Client: The target is a bacterial transcriptional regulator of the Crp/Fnr family, possibly just one domain, and the binder is a nanobody.

Target: MEKATCFPSHEMNNTHVFSEQSLKILDSVMSVTSYKKGANIFWEGDSADKLFFIVQGHVKLFKSAYDGRDLVLHYFMDGDLFGSISSLGSAEHAFTATAVSDCSIGVIAEKDLEPLLISNSSLSFEFMKWNGMMGQFTQIKLRDLIFYGKTGALASTLLRMIHGFSRTEPDGIHFTISLTNTDLAQLIGSTRETVNRMLQAWKKDGAIDYYHGSIVIKDLDYIKAICHCEDKCPLPICRL

Starting nanobody: EVQLVESGGGLVQAGGSLRLSCVASGITIERKAMAWYRQPPGNERDWVATIYSVLKAYADSVKGRFTVSRDNAKNTLYLQMNSLEPEDTATYYCWDNRRDIWGQGTLVTVSS

Where does it sit?

Consultant: It starts against the target's loop from His10 to Phe18, the following helix, the strand carrying Phe53 and Val55, and the region around Asp78. The structures and binding effects are all computed, so they may be mistaken. Numbering runs sequentially along each chain, without an antibody scheme. Substitutions are always in the nanobody, and each round is compared with the baseline, the best design so far.

Client: What does A57Y do in CDR2?

Consultant: It scores about level with the start, which remains the baseline. Alanine touches only the target's Val55. Tyrosine also reaches Phe53 and hydrogen-bonds to Asp27, but the binder's Thr50 loses its bond to target Gln56, perhaps offsetting the gain.

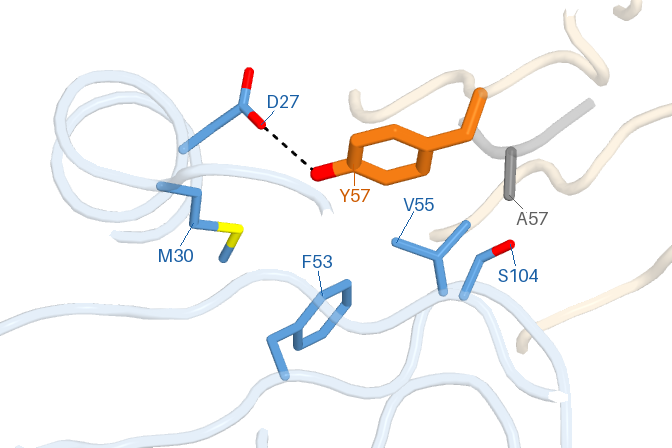
A57Y near target Asp27, Phe53 and Val55, with the old side chain gray, the new one orange and target residues blue. Dashes in these pictures mark polar contacts in a single prediction; the text goes by what most predictions agree on, which may be fewer bonds.

Client: And A57Y/N97R/R98D, adding two CDR3 substitutions?

Consultant: That scores above the start and becomes the baseline, in a shifted pose. Tyr57 makes the same contacts as before. Asn97 offers just a hydrogen bond to the target's Asp78, whereas Arg97 binds that residue's backbone, forms a salt bridge with Asp80 and lies against Met12, Asn13 and Met77. Replacing Arg98 removes a positive charge near target Arg239, though Arg97 now brings one. Asp98 bonds to the target's Met12 backbone instead of His10's. The CDR3 pair probably matters, but neither substitution is isolated.

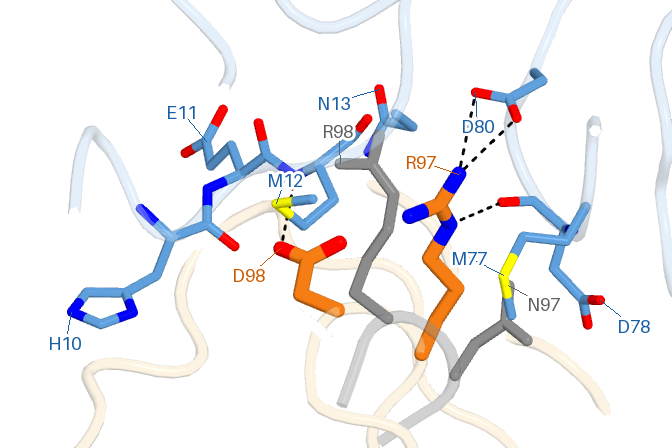
N97R/R98D near target Met12, Asp78 and Asp80, with the old binder laid onto the new pose.

Client: What about R31Y/D98S?

Consultant: It scores far below the baseline. In CDR1, Tyr31 touches the target's Met12 but gives up arginine's bond to the Phe18 backbone. Ser98 keeps only a contact with target Glu11, dropping the Met12 backbone bond. Either loss could be responsible.

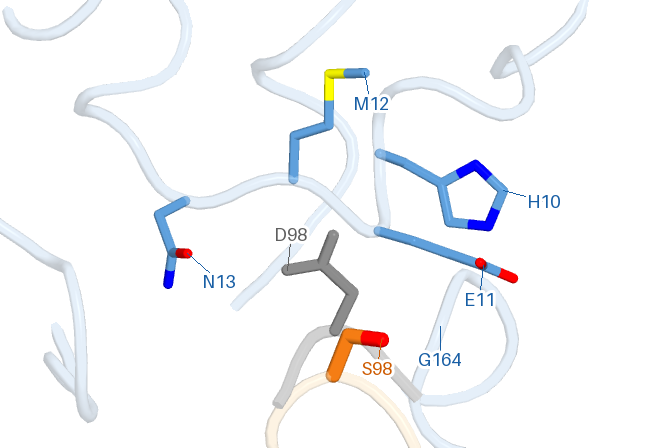
D98S beside target His10, Glu11 and Met12.

Client: How does Y57R fare?

Consultant: Far below the baseline, with no reliable placement predicted. Arginine could in principle pair with the target's Asp27, but its charge may suit hydrophobic Phe53 and Val55 poorly.

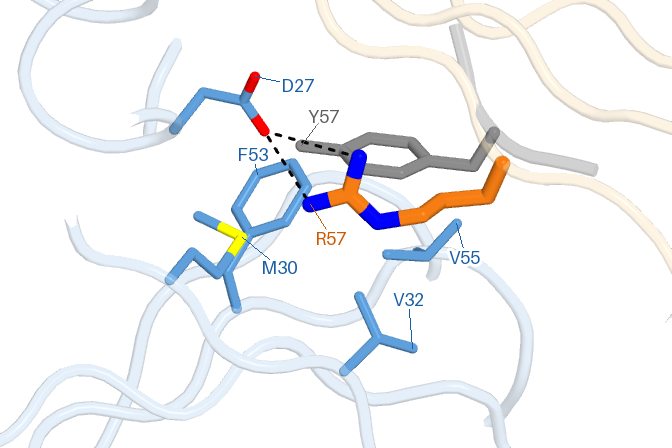
Y57R near target Asp27, Phe53 and Val55.

Client: Suppose we make R31E/S53I/R97V, one in each CDR?

Consultant: This scores far below the baseline, and its pose is uncertain. Valine cannot reproduce Arg97's salt bridge with target Asp80, and position 31 reverses charge. The binder's Ser53 only grazes the target helix to begin with. The three effects cannot be separated.

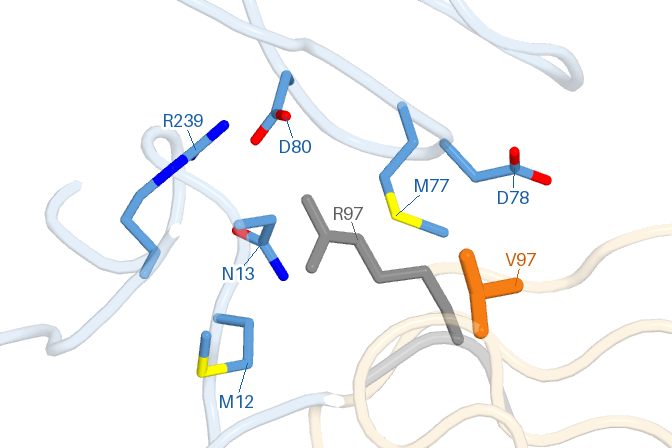
R97V near target Asp78 and Asp80, with the variant laid onto the earlier pose.

Client: And Y57V?

Consultant: It lands far below the baseline, without a dependable pose. Valine cannot make tyrosine's hydrogen bond to target Asp27, which may matter in this design, though there are no new contacts to judge by.

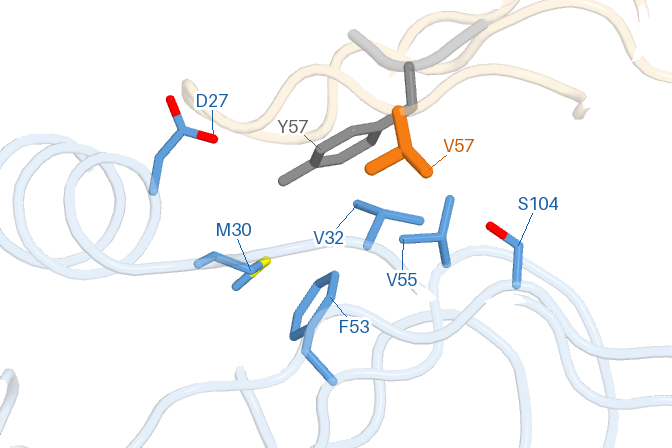
Y57V near target Asp27, Phe53 and Val55.

Client: What happens with D100N in CDR3?

Consultant: It scores above the baseline and is carried forward. Both side chains rest on the target's Phe165, but asparagine adds a hydrogen bond to the Thr176 backbone. Its amide can donate a bond where aspartate cannot, and neutrality plausibly suits an aromatic neighbour.

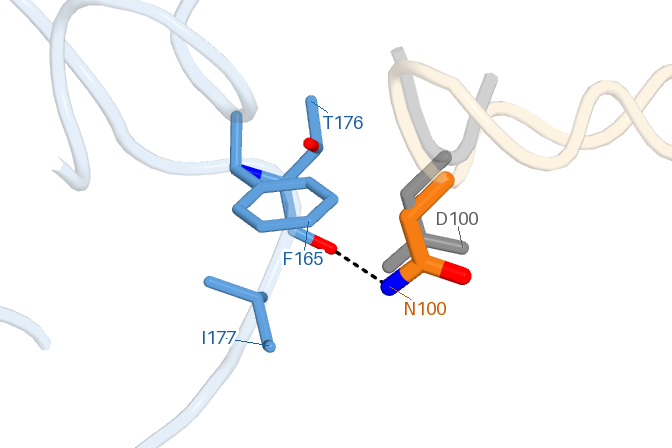
D100N beside target Phe165, Thr176 and Ile177.

Client: Next, G26S/Y52F/L55Y?

Consultant: The trio scores far below the baseline, and the binder has no trustworthy position. In CDR2, Tyr52 loses the hydroxyl available for bonding to target Asn13 and Thr15, while a bulkier ring replaces Leu55 against target Leu23 and Asp27. Gly26 in CDR1 has little contact to lose. No single culprit emerges.

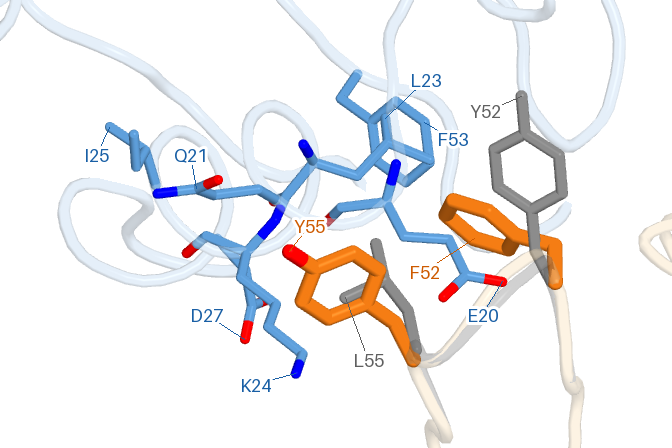
Y52F/L55Y near target Leu23, Asp27 and Phe53, with the variant laid onto the earlier pose.

Client: What does R97S do?

Consultant: It scores below the baseline. Serine still touches the target's Asp78, but loses the backbone bond there, the Asp80 salt bridge and the contacts with Met12 and Asn13. Arginine's reach and charge apparently outweigh any repulsion from target Arg239.

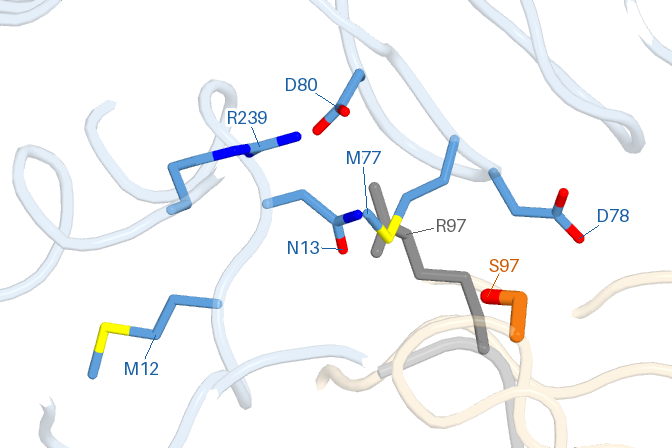
R97S near target Met12, Asp78 and Asp80.

Client: And A33L in CDR1?

Consultant: This scores above the baseline and replaces it. Alanine has no consistent contact at this stage, while leucine reaches the target's Asp78, probably filling a gap. The binder's Ser53 and Asn100 also gain hydrogen bonds, to target Glu20 and Thr176, so the benefit may be partly indirect.

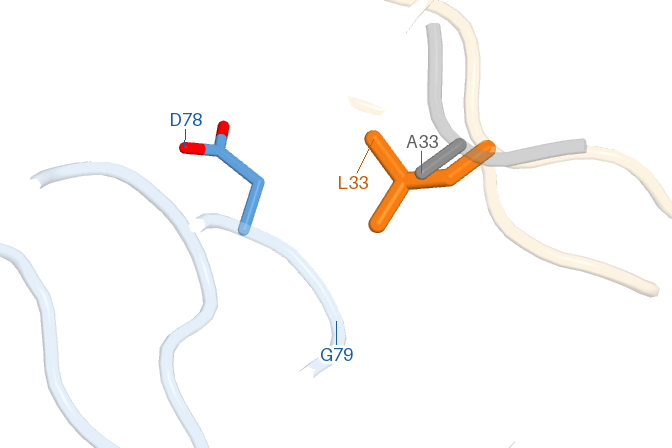
A33L beside target Asp78 and Gly79.

Client: How about Y52Q?

Consultant: It scores roughly even with the baseline, so Tyr52 stays. Glutamine keeps a hydrogen bond to the target's Thr15 but loses the Asn13 bond and the packing against Leu23 and Phe53. The Thr15 bond may be the more important part.

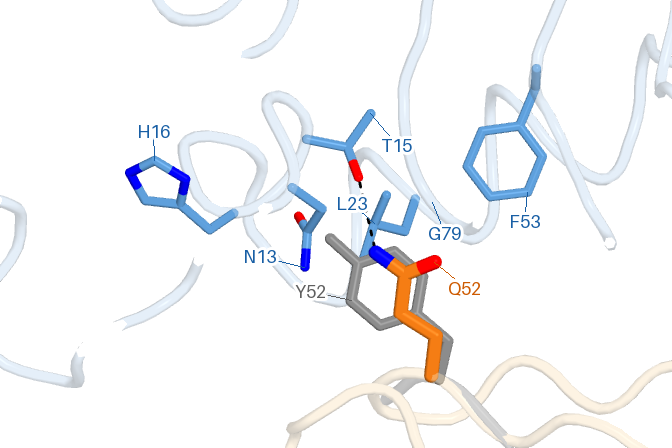
Y52Q near target Asn13, Thr15, Leu23 and Phe53.

Client: What does Y57V do on the current baseline?

Consultant: This time it scores about the same, and tyrosine is retained. Valine stays against the target's Val32 and Val55 while losing Asp27 and Phe53. So the Asp27 bond looks dispensable here. The binder has acquired Asn100 and Leu33 since the earlier attempt, and they may steady it enough to tolerate valine.

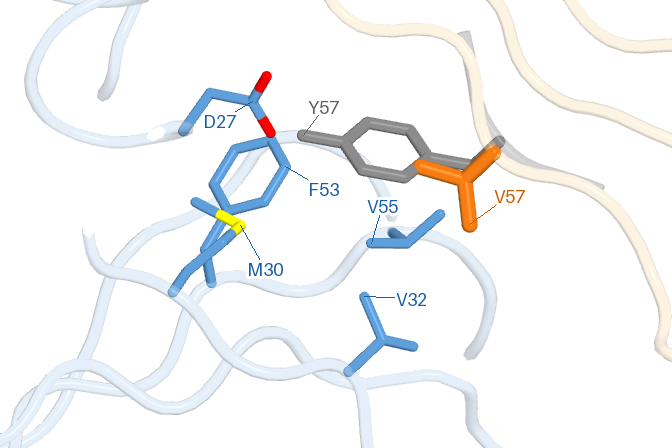
Y57V near target Asp27, Val32 and Val55.

Client: What about E30G/N100Y?

Consultant: The pair scores above the baseline and takes its place. Position 30, in CDR1, has no steady contact before or after. Tyr100 gives up asparagine's bonds to the target's Thr176, but bonds to His58 and nestles among Met77, Phe165, Thr176 and Ile177. The binder's Arg99 gains bonds to the target backbone too. A ring filling this largely hydrophobic patch is the likely explanation, although glycine may contribute.

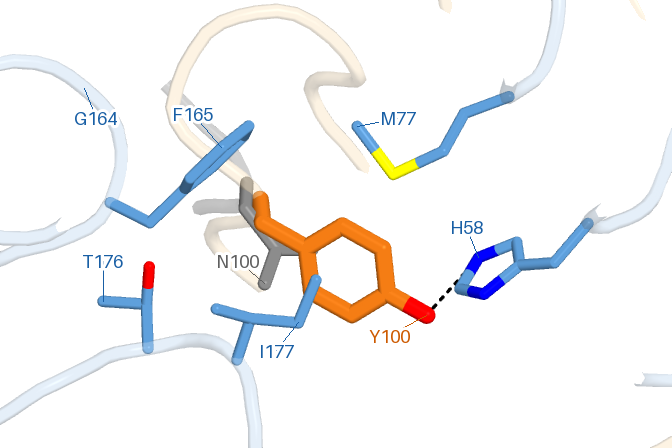
N100Y among target His58, Met77, Phe165 and Ile177.

Client: And L33D/S53Q/R97K?

Consultant: That falls far below the baseline. Asp33 bonds to the target's Asn13 but abandons leucine's packing on Asp78, and puts negative charge near an acidic patch. Gln53 gains contact with target Leu23. Lys97 keeps the Asp78 backbone bond yet loses the Asp80 salt bridge, so positive charge alone may not suffice. The blame cannot be apportioned.

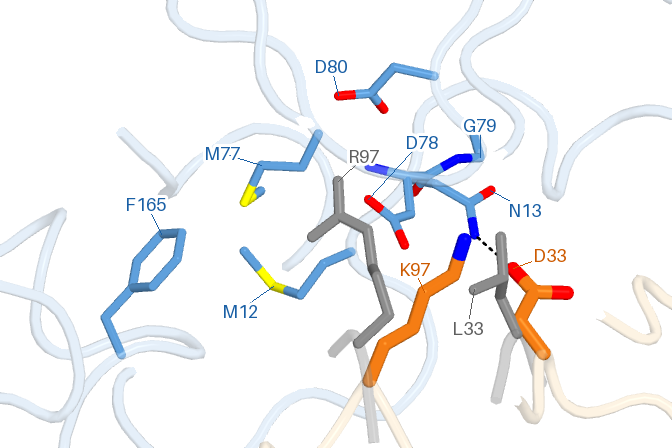
L33D/R97K near target Asn13, Asp78 and Asp80.

Client: How does Y57L/D98Q compare?

Consultant: It scores far below the baseline. Leu57 keeps only the target's Val55, and Gln98 trades the Met12 backbone bond for bonds to Pro8 and His10. Since valine can be tolerated at 57, position 98 is a reasonable suspect, but neither is tested alone.

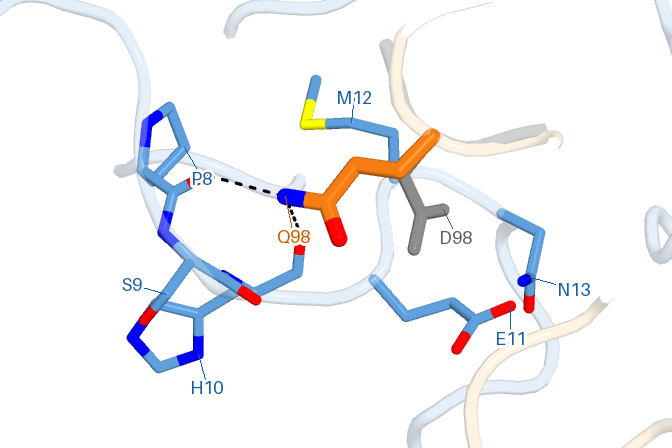
D98Q beside target Pro8, His10 and Met12.

Client: Which design comes out best overall?

Consultant: The one carrying E30G/A33L/A57Y/N97R/R98D/D100Y. It scores far above the start, with a confidently predicted interface.

Final nanobody: EVQLVESGGGLVQAGGSLRLSCVASGITIGRKLMAWYRQPPGNERDWVATIYSVLKYYADSVKGRFTVSRDNAKNTLYLQMNSLEPEDTATYYCWDRDRYIWGQGTLVTVSS

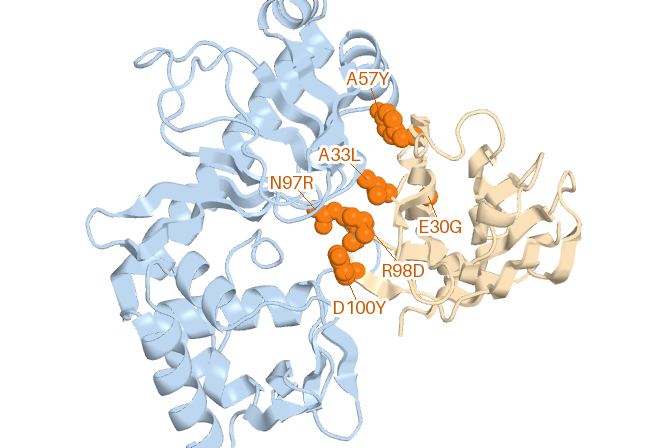
The final complex, with the target pale blue, the binder pale orange and side chains that differ from the start as orange spheres.

Client: So what does this target want from a binder?

Consultant: The predictions favor an interface centred on CDR3: arginine at 97 reaching the target's Asp78 and Asp80, and a neutral residue at 100, with tyrosine in the best design, beside His58 and Phe165. Aspartate at 98, bonding to the target's Met12 backbone, and arginine at 31 also look worth keeping, though neither is isolated. Leucine at 33 is favored for packing against target Asp78.

In CDR2, position 52 appears to want a hydrogen-bonding side chain for target Thr15, either tyrosine or glutamine. Tyrosine is the safer choice at 57, over target Val55, because valine's showing depends on the rest of the binder. The predictions argue against arginine at 57, shortening Arg97 and, more tentatively, an acidic residue at 33.